A tryptophan on one of its helices was the landmark of the binding site on this target, an MmcQ/YjbR family DNA-binding protein. The site also included a loop methionine and several basic side chains.

Target sequence: MTVDDFRRIALSLEGAEEGSHMGAVDFRVGGRIFATLASAREGYGNLMLTPEQQRDFVEEAPDLFLAIKGGWGRMGATHIRLAAVQEDVLAGALRAAWKTGLEKSKRSGQAKTKKKKPLHG

Starting minibinder, 69 residues: MREVERILRKLPPHDQHLIYIRFDDFALDGDLRGARRNLREAASHVPEEVRRELDAAFARELERRRRAQ

Modelled complex:
């Protein structure tokens, strides 16, 4: 898969939007970054997974997925090898990251009142 | 996050991206303690001076968001 394939599939997910930070392309749902192309020069897409999701993907396909080094990887940040991955695997992984981002956005929405207004009670 | 980004540019690009993503999440959650813990655990290799600047900038970012609510 290519960088353009990664982008196409990420943006195919409901509510997904393209953004950027520090000069790198990112993908967001409800304002939450779920994927980036910050490591594309090294041949990776980046996925913001939970540690549980990361463990499942790395165990099933250790030739495709690896935890990003250090504390980032321990918190679930994961490289996917773009050149080796097939479309259905990439789409499943991007959907998993997107689902985590969507859940985070819903939790923030529940914790905060709409339109920046405080809620009494 | 403009102030945080300015400080992050002092670091290698790898650290810029990874710290930004975590701080962006902590900012949406309003979680200063999580950001501080993350700096200690994931960014211990970053010079203490820069970590202190990031901590202060992030605290100001959270206060700015709180006042905007």
């Amino acid at each position: 898969m290519t960088v353009d394939d990664f982008r196409r599939i990420a943006l195919s997910l409901e509510g997904a939007e393209e953004g950027s930070h520090m000069g790198a392309v990112d993908f967001r749902v409800g304002g939450r970054i779920f994927a980036t192309l910050a490591s594309a020069r090294e041949g990776y897409g980046n996925l913001m997974l939970t540690p549980e999701q990361q463990r499942d993907f790395v165990e099933e396909a250790p030739d495709l997925f690896l935890a990003i080094k250090g504390g980032w990887g321990r918190m679930g940040a994961t490289h996917i090898r773009l050149a080796a991955v097939q479309e259905d695997v990439l789409a499943g992984a991007l959907r998993a990251a997107w689902k985590t981002g969507l859940e985070k956005s819903k939790r923030s929405g529940q914790a905060k009142t709409k339109k920046k207004k405080p809620l009494h009670g | 996050m403009r102030e945080v980004e300015r400080i992050l540019r002092k670091l290698p690009p790898h650290d810029q991206h990874l710290i930004y993503i975590r701080f962006d999440d902590f900012a949406l959650d309003g979680d200063l303690r999580g950001a501080r813990r993350n700096l200690r655990e994931a960014a211990s290799h970053v010079p203490e001076e820069v970590r202190r600047e990031l901590d202060a900038a992030f605290a100001r970012e959270l206060e700015r968001r709180r006042r905007a609510q």

All structures and outcomes here were computed, so statements about binding reflect the predicted quality of the interface and rest on no experiment.

The starting binder met the target mainly through helix 2. Its Leu18, Ile19 and Arg22 lay against that tryptophan, Trp72, while Asp25 and Asp29 paired with target Arg32. Helices 1 and 2 together surrounded target Met22. Each design was made from, and compared with, the best one so far, called the parent.

## Design 1: Gln69Asn

The first mutation modeled was Gln69Asn, and it appeared to impair binding. The binder's terminal glutamine had no lasting contact with the target, and the shorter asparagine only grazed target Lys112. That small difference did not explain the decline, and the starting design remained the parent.

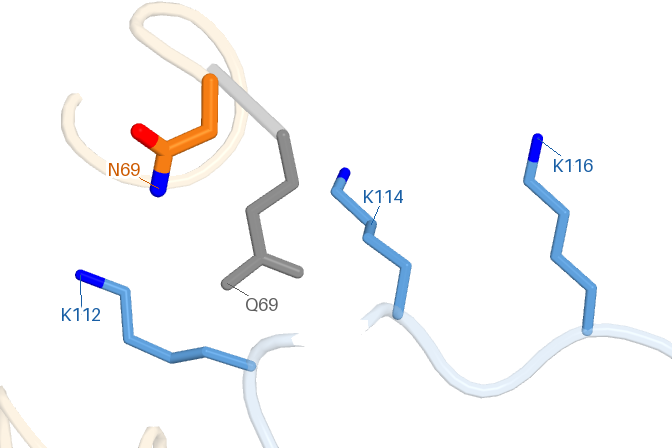
Gln69Asn, with the old side chain in gray, the new one in orange, and target Lys112, Lys114 and Lys116 in blue. Only one of the repeated predictions is pictured each time, with dashes for its possible hydrogen bonds; a bond that most other predictions lack is treated as absent in the text.

## Design 2: Ile21Tyr/Asp29Trp

Ile21Tyr/Asp29Trp gave what was predicted to be a far poorer binder than the parent. On helix 2, Ile21 had rested against target His21 and Met48, and Asp29 had formed a salt bridge with target Arg32. The mutant could not be placed reliably on the target. Crowding by the tyrosine and loss of the charge pair were both plausible causes, and neither mutation was kept.

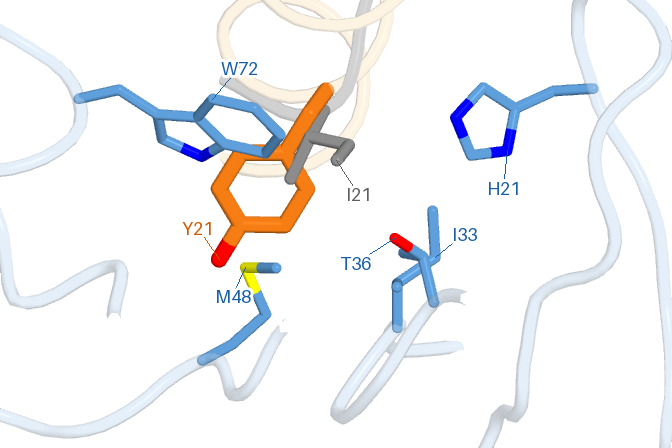
Ile21Tyr beside target His21, Ile33, Thr36, Met48 and Trp72.

## Design 3: Leu18Trp/Gln69Tyr

The Leu18Trp/Gln69Tyr variant's modeled grip was about as tight as before. Leu18 had touched target Ile68 and Trp72, and the larger tryptophan also reached Asn46, Met48 and Ala77. Binder Asp24 gained a salt bridge to target Arg28, binder Tyr20 lost target Ile33, and position 69 stayed unengaged. There seemed to be room for a large ring at position 18, but the pair brought no net benefit and was dropped.

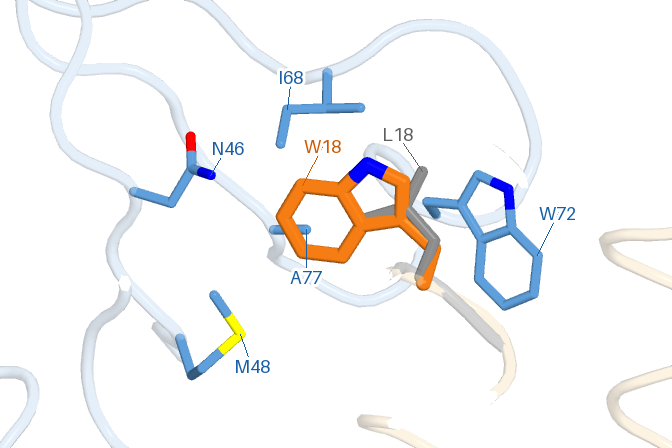
Leu18Trp among target Asn46, Met48, Ile68, Trp72 and Ala77.

## Design 4: Ala68Trp

The Ala68Trp mutation reduced predicted affinity. Neither alanine nor tryptophan at this helix 4 position made a persistent contact with the target, so the interface offered no explanation. The parent kept its alanine.

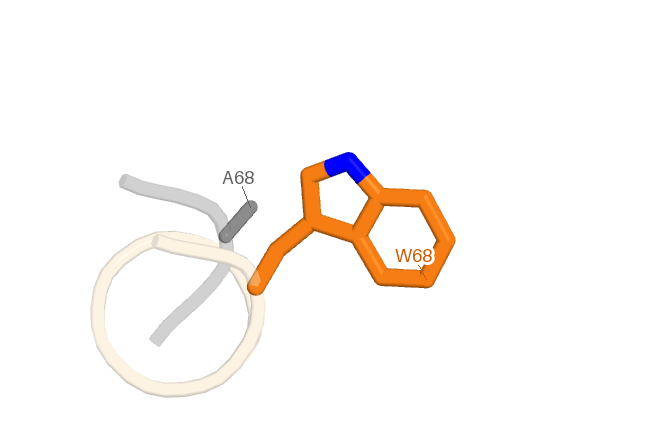
Ala68Trp, with no target residue near enough to be drawn.

## Design 5: Asp25Leu/Ala68Leu

Asp25Leu/Ala68Leu was evaluated for its effect on binding, and the prediction was strongly unfavorable. Asp25 had made salt bridges with target Arg32 and Lys104, plus a backbone hydrogen bond to Arg32. Leucine, similar in size but uncharged, merely leaned on Arg32, and a new bridge from binder Asp24 to target Arg28 did not compensate. The lost carboxylate was the likelier cause, since position 68 stayed clear of the target, although Ala68Trp had shown that this position could matter too. Both mutations were discarded.

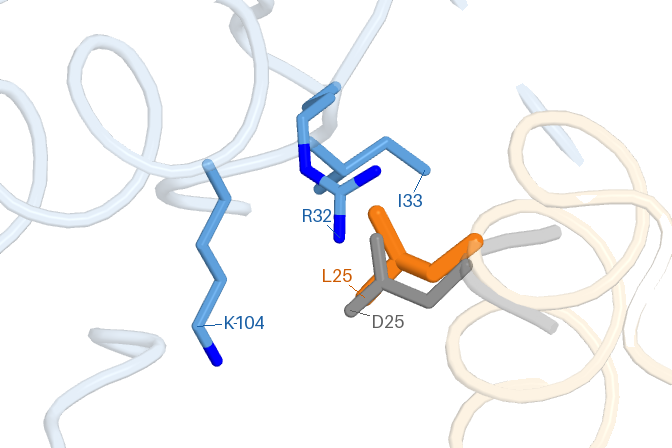
Asp25Leu beside target Arg32, Ile33 and Lys104.

## Design 6: Ile19Met

When Ile19Met was modeled, it appeared to leave binding unaffected. Methionine lay against target Trp72 as isoleucine had, while binder Ala42 lost touch with target Gly71 and Trp72. Either hydrophobic side chain seemed adequate at this helix 2 position, and Ile19 stayed.

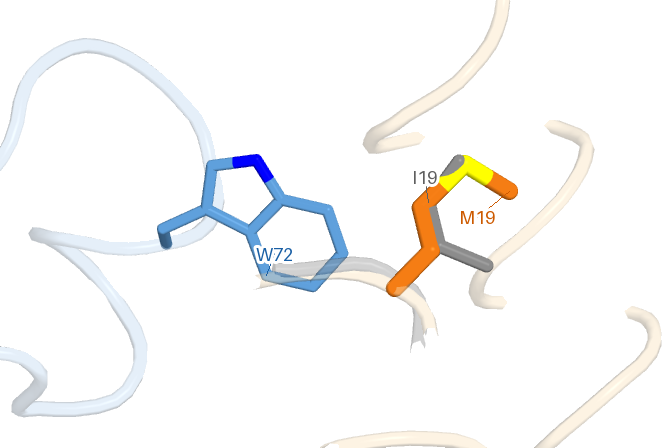
Ile19Met next to target Trp72.

## Design 7: Leu28Trp

With Leu28Trp, the binder was predicted to be on par with the parent. Leu28, on helix 2, had rested on target Arg32 and made a backbone hydrogen bond to Lys112. Tryptophan kept the Arg32 contact but traded Lys112 for target Gly31, touching it and hydrogen bonding to its backbone. Binder Asp25 also lost its backbone hydrogen bond to Arg32. Gains and losses may have canceled, and the parent was unchanged.

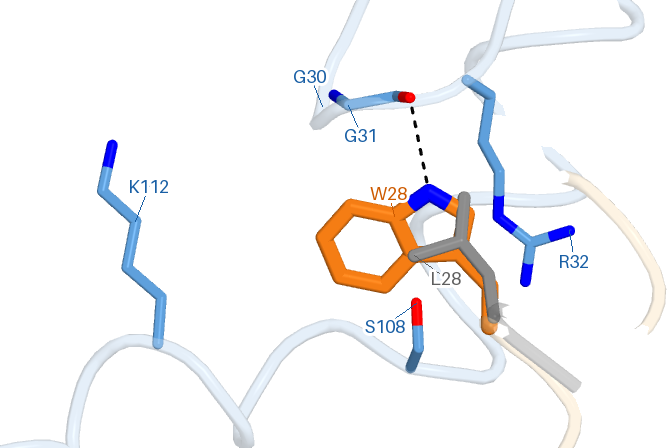
Leu28Trp with target Gly30, Gly31, Arg32, Ser108 and Lys112.

## Design 8: Gln16Met/His17Leu

The Gln16Met/His17Leu variant's predicted hold on the target was far looser than before. Both original helix 2 residues had touched target Met22, and His17 also met Ala38. No dependable bound arrangement emerged for the mutant, which was set aside. These target loops may need a polar partner or the flat shape of histidine, but the paired mutations could not be judged separately.

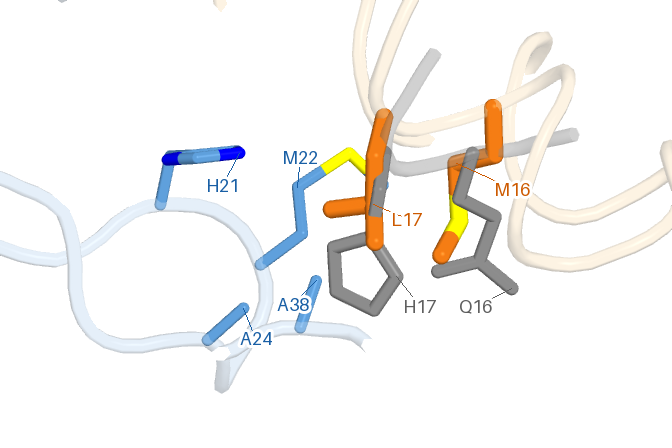
Gln16Met/His17Leu near target His21, Met22, Ala24 and Ala38.

## Design 9: Asp29Tyr

The Asp29Tyr mutation sharply reduced computed affinity. The salt bridge to target Arg32 became a hydrogen bond, and the tyrosine settled against target Ser108. Binder Asp25 lost its backbone hydrogen bond to Arg32 and its bridge to target Lys104, and binder Ala42 left target Gly71. New contacts between binder His17 and target His21 did not make up the difference. A neutral hydrogen bond apparently could not replace the charge in this basic patch, so Asp29 stayed.

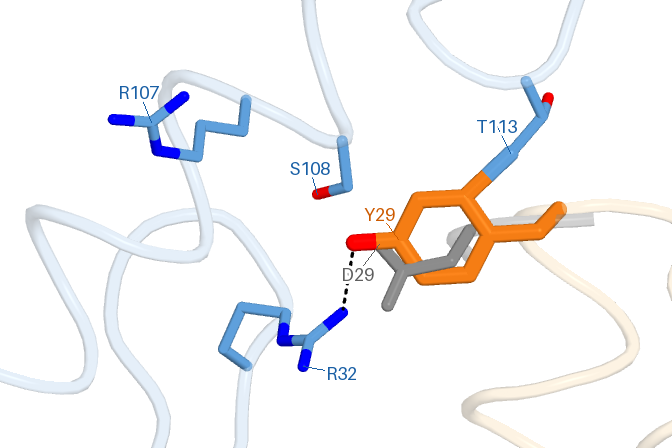
Asp29Tyr with target Arg32, Arg107, Ser108 and Thr113.

## Design 10: Ala42Pro

Ala42Pro was assessed next, and its predicted effect on binding was favorable. In the loop after helix 3, alanine had touched target Gly71 and Trp72. Proline preserved those contacts and also reached target Met75. Its ring offered more nonpolar surface and may have stiffened the loop in a useful shape. This design became the parent.

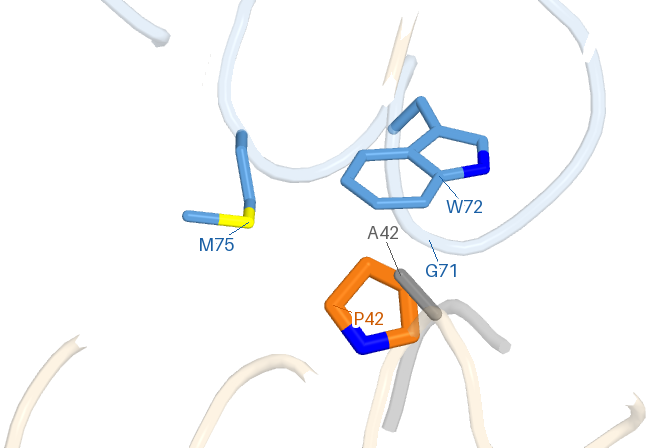
Ala42Pro beside target Gly71, Trp72 and Met75.

## Design 11: Asp29Leu

Modeled on the new parent, Asp29Leu appeared to impair binding severely. Leucine could not reproduce the aspartate's salt bridge to target Arg32, and the binder's placement became too uncertain to read new contacts. Taken with Asp29Tyr, this suggested that the missing charge mattered more than the shape of the replacement. The mutation was dropped.

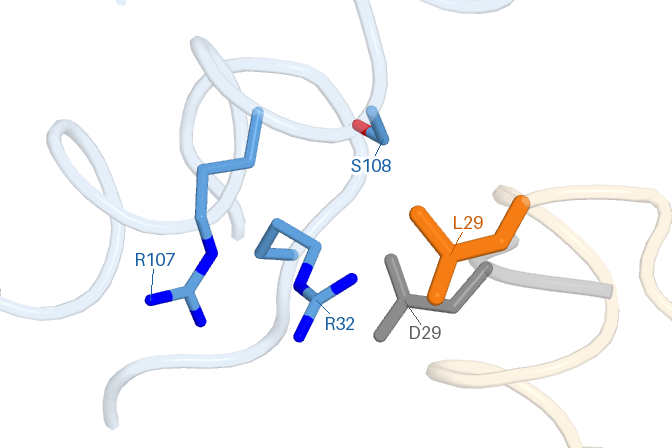
Asp29Leu near target Arg32, Arg107 and Ser108.

## Design 12: Leu18Met/Arg22Phe

Leu18Met/Arg22Phe was predicted to make a better binder than the parent. Met18 kept leucine's contacts with target Ile68 and Trp72. Arg22 had lain on target Trp72 and Met75, with its positive charge close to that of Lys104. Phenylalanine kept the packing, removed the charge and reached target Ala77. Binder Ile21 gained target Thr36, and binder Leu39 replaced Pro42 against Met75.

Relief of repulsion and a better match to a nonpolar surface were plausible reasons, though neither mutation was tested alone. Both were carried forward.

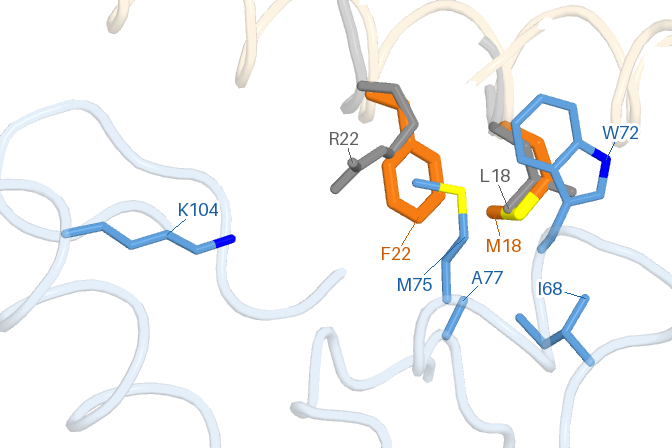
Leu18Met/Arg22Phe among target Ile68, Trp72, Met75, Ala77 and Lys104.

## Design 13: Ala27Met/Asn38Phe

The Ala27Met/Asn38Phe variant's computed grip was tighter than before. In the parent, Asn38 on helix 3 only brushed target Met75, whereas phenylalanine sat against both Trp72 and Met75. Binder His14 and His45 also came onto Trp72, Pro42 shifted from Trp72 to Met75, and Leu39 lost Met75. Position 27 on helix 2 had no stable target contact in either form. Fuller coverage of the hydrophobic patch probably helped, but a contribution from Met27 could not be excluded. The pair entered the parent.

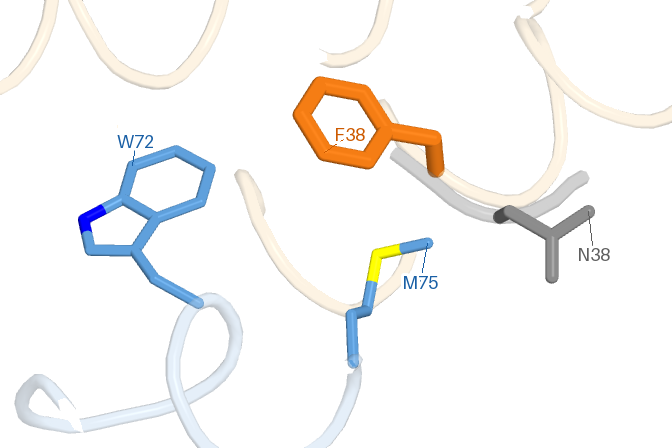
Asn38Phe beside target Trp72 and Met75.

## Design 14: His17Gln

The His17Gln mutation was neutral with respect to predicted affinity. Histidine had lain against target Met22, Ala24 and Ala38. Glutamine kept the alanine contacts, hydrogen bonded to the Met22 backbone and made a backbone hydrogen bond with target His21. These polar links may have offset the lost packing on Met22. The parent retained His17.

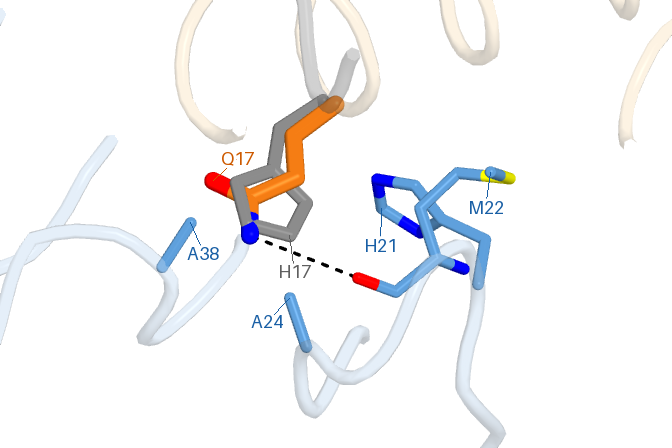
His17Gln with target His21, Met22, Ala24 and Ala38.

## Design 15: Asp29Leu

Asp29Leu was evaluated again on the current parent, and the binding prediction was strongly unfavorable. Asp29 by now bridged to target Arg107 as well as Arg32, while leucine touched only Ser108. Binder Asp25 gained packing against Arg32, but binder Glu41 lost its salt bridge to target Arg74. The added hydrophobic packing elsewhere apparently had not made the acid dispensable, and Asp29 was kept.

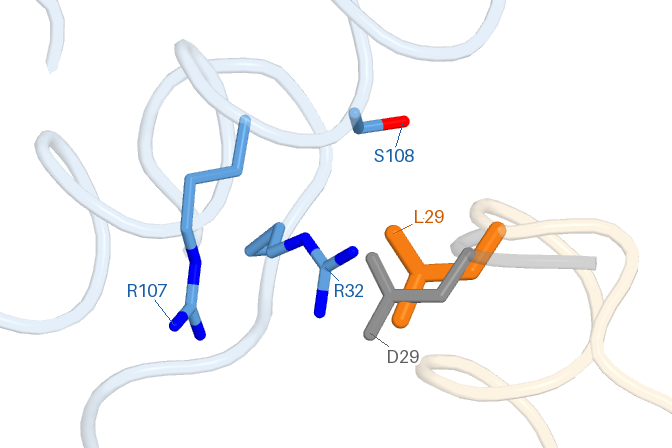
Asp29Leu beside target Arg32, Arg107 and Ser108.

## Design 16: Glu5Asp/Tyr20Ser

In the model, Glu5Asp/Tyr20Ser appeared to weaken binding. On helix 1, aspartate still touched target Met22 as glutamate had. Tyr20 on helix 2 had covered target His21, Met22 and Ile33, but serine scarcely reached His21 and Met22. Binder His17 gained contact with His21 and a hydrogen bond to the Met22 backbone. Loss of the broad aromatic ring was the likelier cause of the decline, and neither mutation was kept.

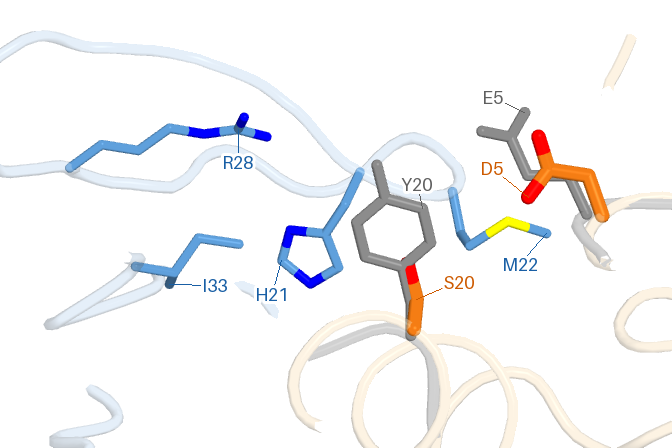
Glu5Asp/Tyr20Ser near target His21, Met22, Arg28 and Ile33.

## What the predictions favored

The best overall was design 13, carrying Leu18Met/Arg22Phe/Ala27Met/Asn38Phe/Ala42Pro. Its interface was modeled with confidence, and it was predicted to bind far better than the starting design.

Final sequence: MREVERILRKLPPHDQHMIYIFFDDFMLDGDLRGARRFLREPASHVPEEVRRELDAAFARELERRRRAQ

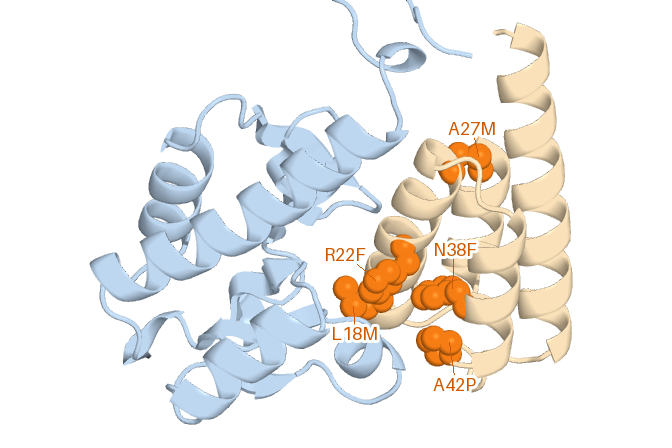
The final complex, with the target in pale blue, the binder in pale orange and the side chains that differ from the start as orange spheres.

Around target Trp72 and Met75, the predictions favored nonpolar cover: proline at binder position 42 and phenylalanines at 22 and 38, though each phenylalanine arrived with a second mutation. Positions 18 and 19 accepted the hydrophobic alternatives tried.

Facing target Arg32, Lys104 and Arg107, they favored acidic side chains at binder positions 25 and 29. The evidence was firmest for Asp29, where tyrosine or leucine alone caused a large predicted loss. Around target His21 and Met22, the best design retained Gln16, His17, the aromatic Tyr20 and the aliphatic Ile21, with glutamine an equal alternative at 17.

The main thing to avoid was trading either aspartate for a hydrophobic residue. Paired mutations also cautioned against making both 16 and 17 nonpolar, shrinking 20 or enlarging 21, and changes at 68 and 69 brought no predicted benefit.